# Designing a minibinder against a Bacillota methyltransferase

The target was methylated-DNA--protein-cysteine methyltransferase from Bacillota.

Target sequence: MINKKDNKDKVFYSIYDFPIGKIFIASTQRGVLALFLNHEKKFFSWLNQHFDKNNLYHLQEYNDYLADQLKEYFAGYRQSFEVNLDLRGTEFQKKVWRELQKIPYGKTVTYKELALKVGGANYARAVGGANNKNPISIIIPCHRVIGSDGSLIGYAPGLTIKARLLQLEQYGQTLFNLNFQSQK

Starting binder sequence: MTIAEEIELDIRLHKRGVRHQLKIVEQYAVTEGDFDKAFIILSYIVNRTHMFRDKIEAKIKLL

A model of the two together, with the target as the first chain:
Amino acid sequence: MINKKDNKDKVFYSIYDFPIGKIFIASTQRGVLALFLNHEKKFFSWLNQHFDKNNLYHLQEYNDYLADQLKEYFAGYRQSFEVNLDLRGTEFQKKVWRELQKIPYGKTVTYKELALKVGGANYARAVGGANNKNPISIIIPCHRVIGSDGSLIGYAPGLTIKARLLQLEQYGQTLFNLNFQSQK
Amino acid sequence: MTIAEEIELDIRLHKRGVRHQLKIVEQYAVTEGDFDKAFIILSYIVNRTHMFRDKIEAKIKLL
Repeated sequence: MINKKDNKDKVFYSIYDFPIGKIFIASTQRGVLALFLNHEKKFFSWLNQHFDKNNLYHLQEYNDYLADQLKEYFAGYRQSFEVNLDLRGTEFQKKVWRELQKIPYGKTVTYKELALKVGGANYARAVGGANNKNPISIIIPCHRVIGSDGSLIGYAPGLTIKARLLQLEQYGQTLFNLNFQSQK
Repeated sequence: MTIAEEIELDIRLHKRGVRHQLKIVEQYAVTEGDFDKAFIILSYIVNRTHMFRDKIEAKIKLL
């Protein structure tokens, strides 16, 4: 549970349109706090659970630097992000999220492999739970974690978004974009 | 475990993963009528199969 004593921080949020859908970004002066894909109600519910609504400010320009990096990422030109993170979560969640950040662009690991890095093979379900609670999608790359059989398993923004992110990182946009062009 | 046994395990895991993902394709295409989502998952299966082929080829070279 995030400690409400930290709600003195001002939170600046922004909303951006991308081909994959709407991206909701929130930051403090310490760094990026949240990045949600498509789930507006979940984004604001998460903010209201952790911060006083009087400290939430819609300031579109505040996160433009990250939106510009995301444009490069979705165009296939950027493989890593140059941002500071304001990670809010349990110590176990933060341990998992820090291990996620070590997974290289275009690579995947299994839930079992990630569990071994954070405490042992018996943590695979707990690691899956921490991945589901990842507040900063894409930048903390929980989409890079798959089942030992290659199954997508789960992803809070949705399995089709997980598949699209992996295809972008492993194959670029060319084959993926051709599949959708005929429908427009 | 021998190389041959590793290949047998790899085949079994790949079959399981494809079977799981095909159930998701069926849910999207047949139950929901969402062919765009079904095609995205189909494309994922194709990509995993290419990775599977590369993995098996590398192990055959160790025989």

All structures and binding outcomes here were computed, not measured.

## 1. Position 43

Mutation of S to Q at position 43 was evaluated for binding against the starting design, and the prediction was favorable. On the binder's second helix, S43 had grazed the target's Q167 and N179, whereas Q43 grazed only Q167, so the contacts did not explain the gain. This design became the baseline, the best so far, on which further mutations were made.

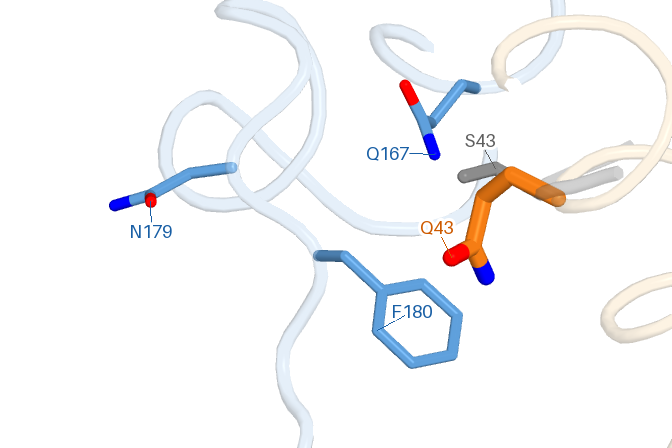
S to Q at position 43 near Q167, N179 and F180, with the old side chain gray, the new one orange and target residues blue. Each close-up shows one of several predicted models, with close polar atoms joined by dashes; some don't hold up in repeat predictions, and the text doesn't count them.

## 2. Position 39

Modeling suggested that, upon mutation of F to L at position 39, the binder roughly retained its affinity. F39, on the second helix, had rested against the target's F180, while leucine found no lasting partner. That aromatic contact appeared dispensable, but the baseline kept F39.

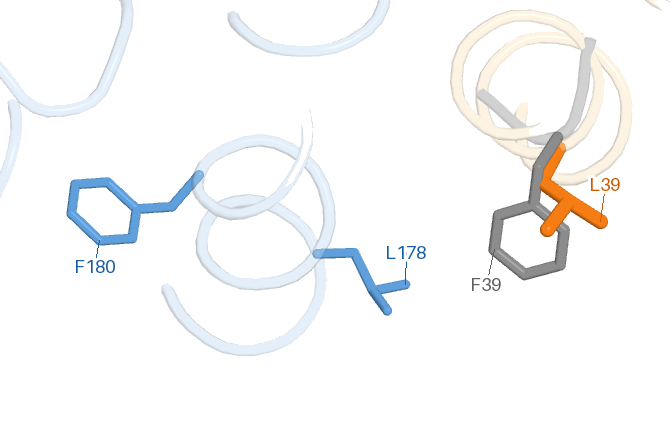
F to L at position 39, with target L178 and F180.

## 3. Positions 13, 40 and 41

Against the baseline, a design with L to H at position 13, I to T at position 40 and I to R at position 41 likely lost heavily on binding. L13, on the first helix, had lain against the target's D149. On the second, both isoleucines had covered target T160, with I40 also reaching R164. The variant could not be docked reliably. Replacing nonpolar surface with polar groups was a plausible cause, though no single mutation could be blamed.

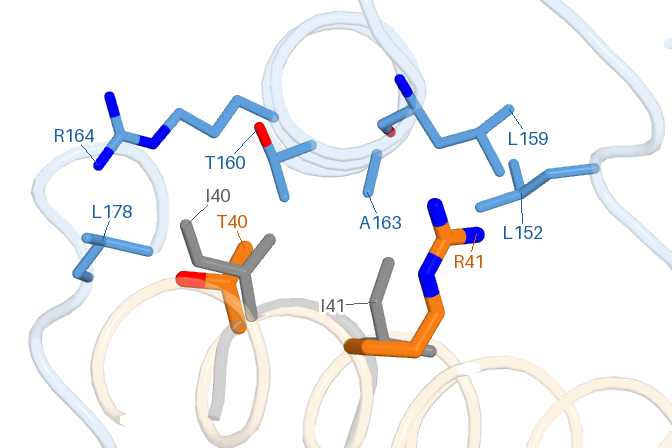
I to T at position 40 and I to R at position 41, overlaid on the earlier pose near target T160, A163 and R164.

## 4. Positions 16, 40 and 41

Carrying R to K at position 16, I to D at position 40 and I to E at position 41, the binder was predicted to be severely impaired in binding. R16, on the first helix, had formed a salt bridge with the target's D149. No trustworthy complex emerged. Lysine kept the positive charge, but the acids put charges where isoleucines had met target T160, and shedding their water may have been costly.

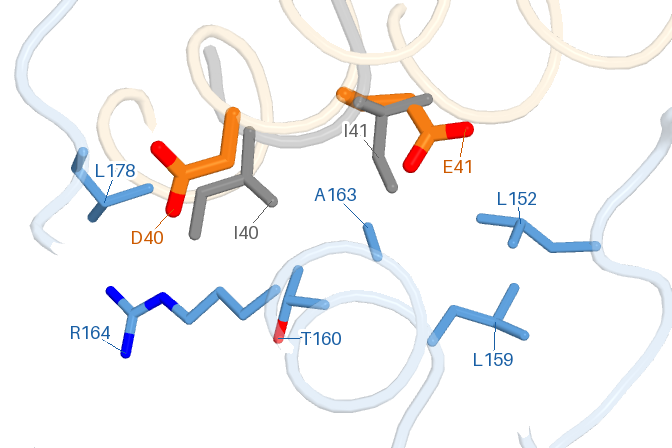
I to D at position 40 and I to E at position 41, overlaid on the earlier pose near target L159, T160 and R164.

## 5. Position 37

For K to Y at position 37, the computed verdict on binding was strongly unfavorable. K37, on the second helix, had leaned on the target's T160, and with tyrosine the binder's placement became uncertain. A rigid ring may not have fitted where the flexible lysine had.

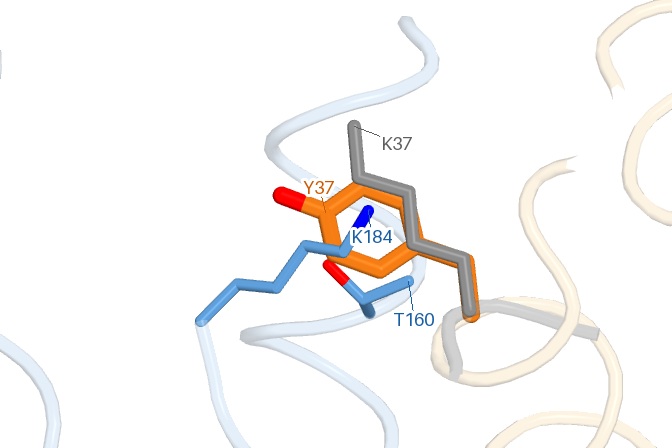
K to Y at position 37, with target T160 and K184.

## 6. Position 28

Modeling suggested that the binder lost affinity upon mutation of Y to N at position 28. Y28 had reached from the first helix to the target's T160, but N28 made no consistent contact. Asparagine was probably too short to replace the ring, and Y28 stayed.

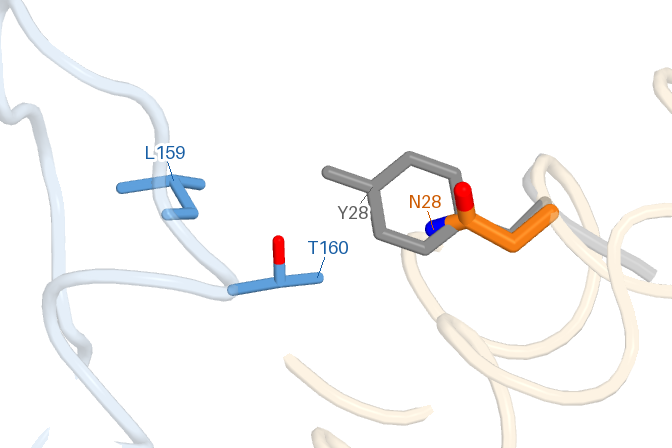
Y to N at position 28, with target L159 and T160.

## 7. Positions 21, 41 and 43

Combining Q to T at position 21, I to S at position 41 and Q to V at position 43 likely lost to the baseline on binding by a wide margin. Q21 had brushed the target's S151 and L152, Q43 had brushed Q167, and I41 had sat against T160. No dependable binding geometry was found. Serine's smaller nonpolar surface may have mattered, as may the β-branched threonine and valine, which suit helices poorly.

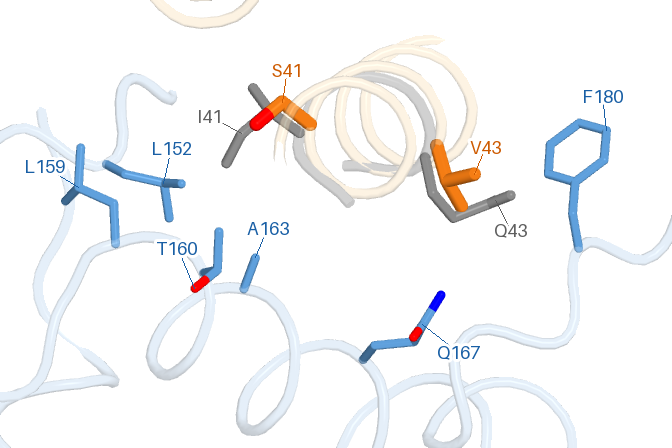
I to S at position 41 and Q to V at position 43, overlaid on the earlier pose near target T160, A163 and Q167.

## 8. Position 21

Carrying Q to N at position 21, the binder was improved in predicted binding. Where Q21 had only skimmed a target loop, N21 hydrogen-bonded from the first helix to that loop's backbone at G150 and L152. One methylene fewer apparently put the amide at a suitable distance.

Its neighbors adjusted too. The binder's H20 traded hydrogen bonds with target D149 and S151 for one to the L152 backbone and packing against S151, while binder I24 settled against L152. This design became the baseline.

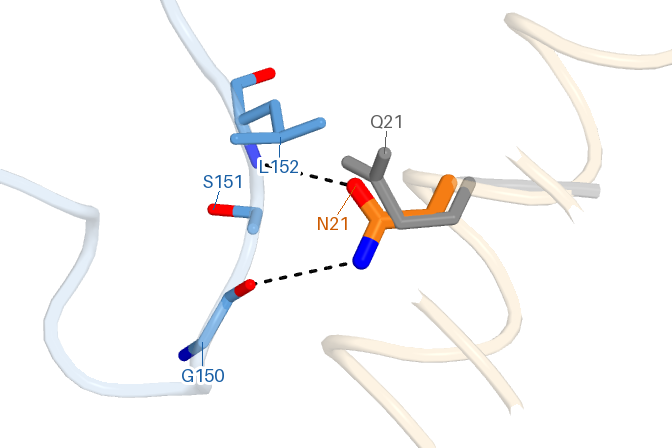
Q to N at position 21, with target G150, S151 and L152.

## 9. Positions 16, 40 and 51

R to E at position 16, I to Q at position 40 and M to G at position 51 were evaluated together, and the binding prediction was very unfavorable. No reliable complex was obtained, and each mutation offered a possible reason. Glutamate could repel the target's D149, glutamine was more polar against T160 and R164, and glycine removed the second-helix side chain that had touched Y171.

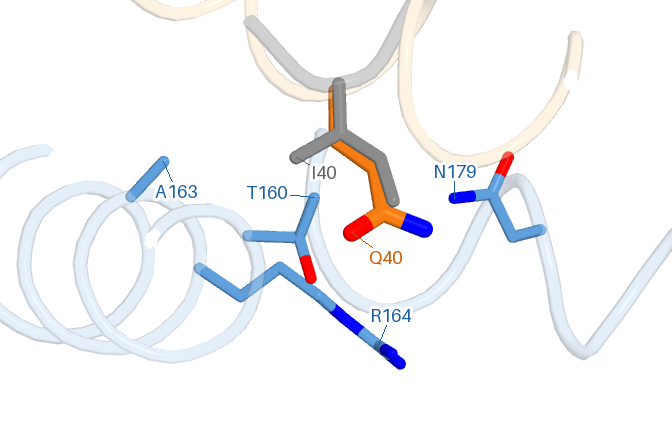
I to Q at position 40, with target T160, A163 and R164.

## 10. Position 21

Modeling suggested that, upon mutation of N to A at position 21, the binder lost much of its affinity. It no longer had a well-defined position on the target. Alanine lacked the amide that had bonded to the backbone of target G150 and L152, which pointed to those bonds as an anchor.

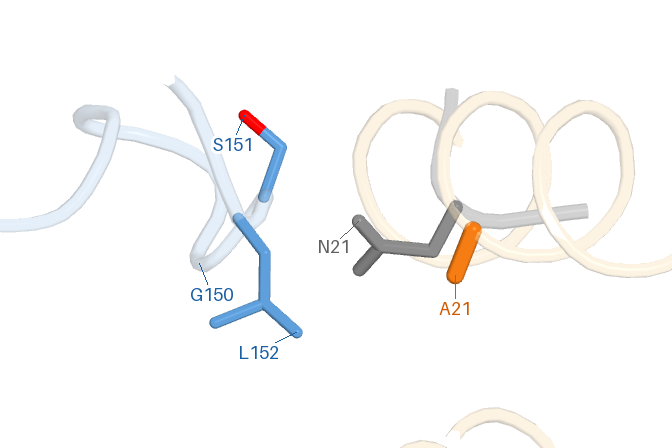
N to A at position 21, with target G150, S151 and L152.

## 11. Positions 16, 21 and 36

Against the baseline, R to K at position 16, N to S at position 21 and D to I at position 36 likely lost badly on binding. K16 still touched the target's D149, but without the salt bridge. S21 merely grazed S151, and the backbone hydrogen bonds from binder positions 20 and 21 disappeared, as did binder I24's contacts with L152 and L159.

On the second helix, I36 met target F180, where D36 had only brushed S182. This new hydrophobic contact apparently could not offset the first helix's looser grip.

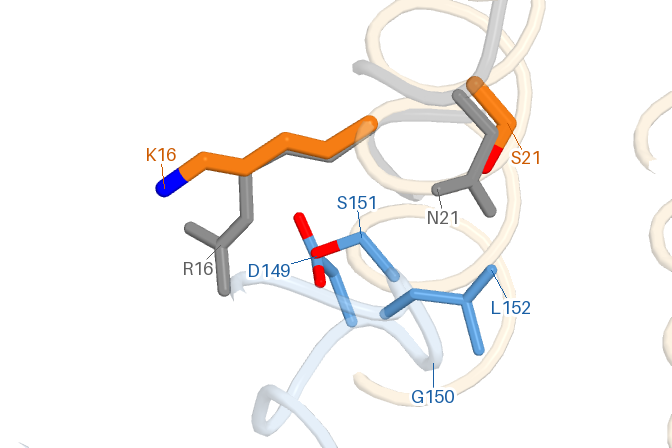
R to K at position 16 and N to S at position 21, with target D149, G150, S151 and L152.

## 12. Positions 40, 48 and 51

Carrying I to V at position 40, R to Y at position 48 and M to Q at position 51, all on the second helix, the binder was predicted to bind better. V40 preserved the contacts with target T160 and R164. R48 had only skirted target T108, I146 and G150, whereas Y48 lay against I146, D149 and G150, probably helped by its flat ring. Q51 replaced methionine's packing against target Y171 with hydrogen bonds to Q170 and Y171. The gain belonged to the set, and all three entered the baseline.

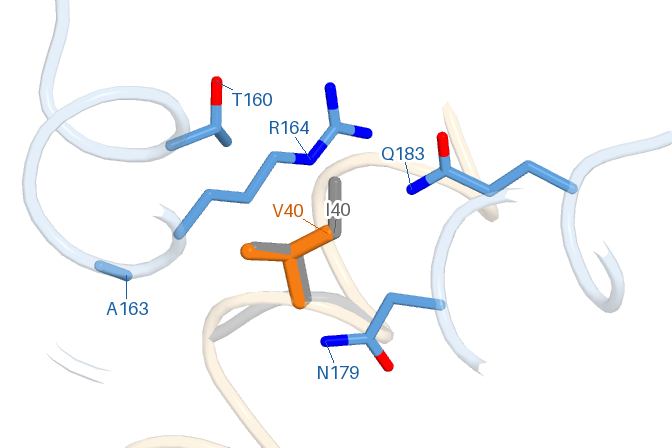
I to V at position 40, with target T160, A163 and R164.

## 13. Position 40

For V to L at position 40, the computed effect on binding was unfavorable. Both residues contacted the target's T160 and R164, so the contacts gave no explanation. The site may have preferred the β-branched shape shared by valine and isoleucine, and V40 stayed.

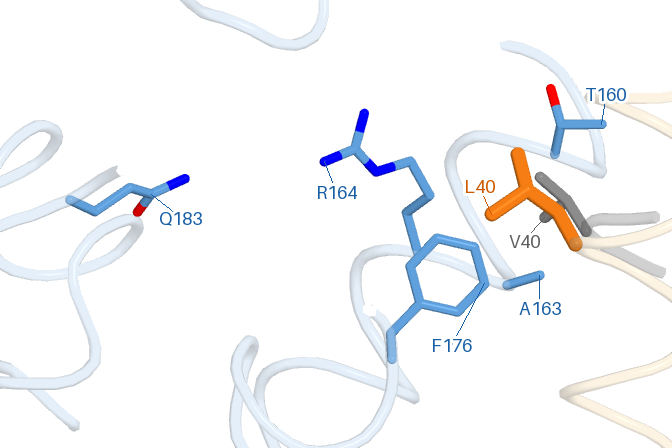
V to L at position 40, with target T160, A163 and R164.

## 14. Position 47

Modeling suggested that, upon mutation of N to V at position 47, the binder lost affinity. V47 still touched the target's Y171 from the second helix, but N47's backbone hydrogen bond to that residue was gone. The branched side chain may have disturbed the local geometry, and N47 was kept.

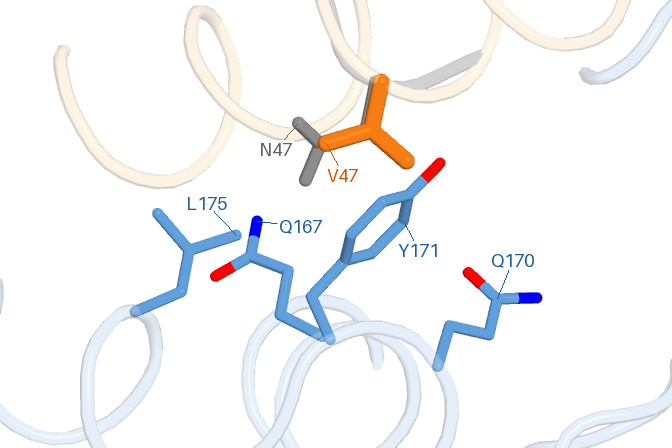
N to V at position 47, with target Q167, Q170 and Y171.

## 15. Position 24

Against the baseline, I to M at position 24 likely lost on binding, and by a lot. Methionine met the same target leucines, L152 and L159, but binder N21 lost its packing against S151. The longer, more flexible side chain may have unsettled that anchor, although so small a change in contacts hardly explained the size of the loss.

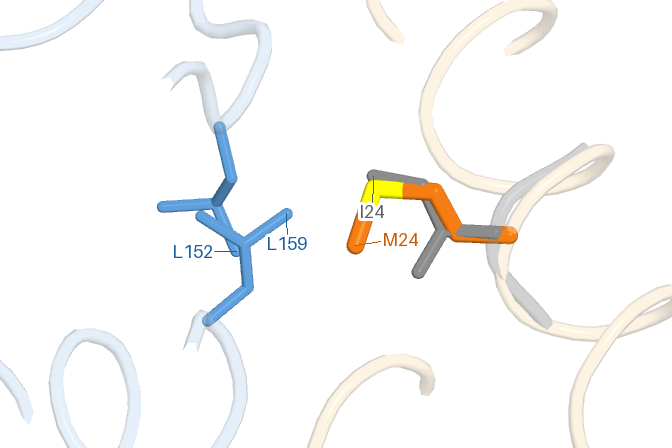
I to M at position 24, with target L152 and L159.

## 16. Position 48

Carrying the reversion of Y to R at position 48, the binder was impaired in predicted binding. Arginine made only glancing contact with the target's I146, D149 and G150, and a new hydrogen bond from binder R16 to target S148 did not compensate. This isolated a contribution from Y48, which was retained.

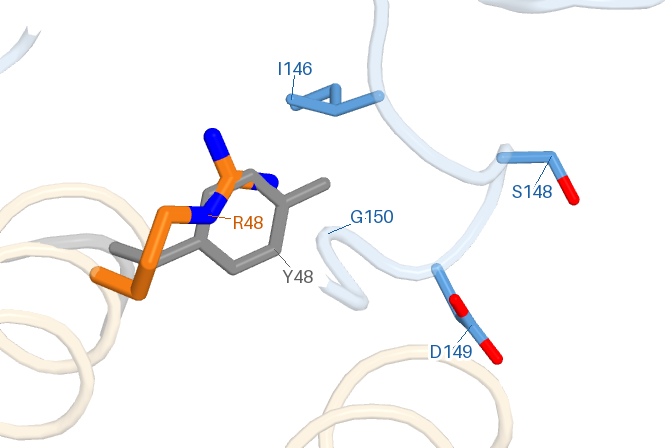
Y to R at position 48, with target I146, S148, D149 and G150.

## What the predictions favored

Design 12 was the best overall, with a confidently modeled interface and far better predicted binding than the start. It carried the new residues N21, V40, Q43, Y48 and Q51.

Final binder sequence: MTIAEEIELDIRLHKRGVRHNLKIVEQYAVTEGDFDKAFVILQYIVNYTHQFRDKIEAKIKLL

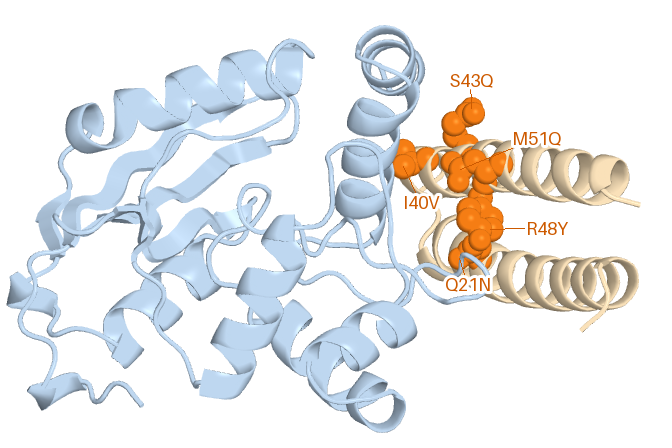
The final complex, with the target pale blue, the binder pale orange and side chains that differ from the start as orange spheres.

Along the target's I146 to L152 loop, the predictions favored a short amide at binder position 21 for backbone hydrogen bonds, isoleucine at 24 against L152 and L159, and tyrosine at 48. The binder's R16 salt bridge and the backbone bonds from H20 and Y44 also persisted, though none was tested alone.

Around target T160, they favored binder Y28, K37 and a compact, nonpolar V40, with I41 retained. Near target Q167 to Y171, they favored the amides Q43 and N47, with Q51 supported only in combination. Binder position 39 tolerated leucine.

The predictions argued against alanine at binder position 21, methionine at 24, asparagine at 28, tyrosine at 37, leucine at 40, valine at 47 and arginine at 48. Polar or charged residues at 40 and 41 also looked worth avoiding, although they were only ever tried alongside other mutations.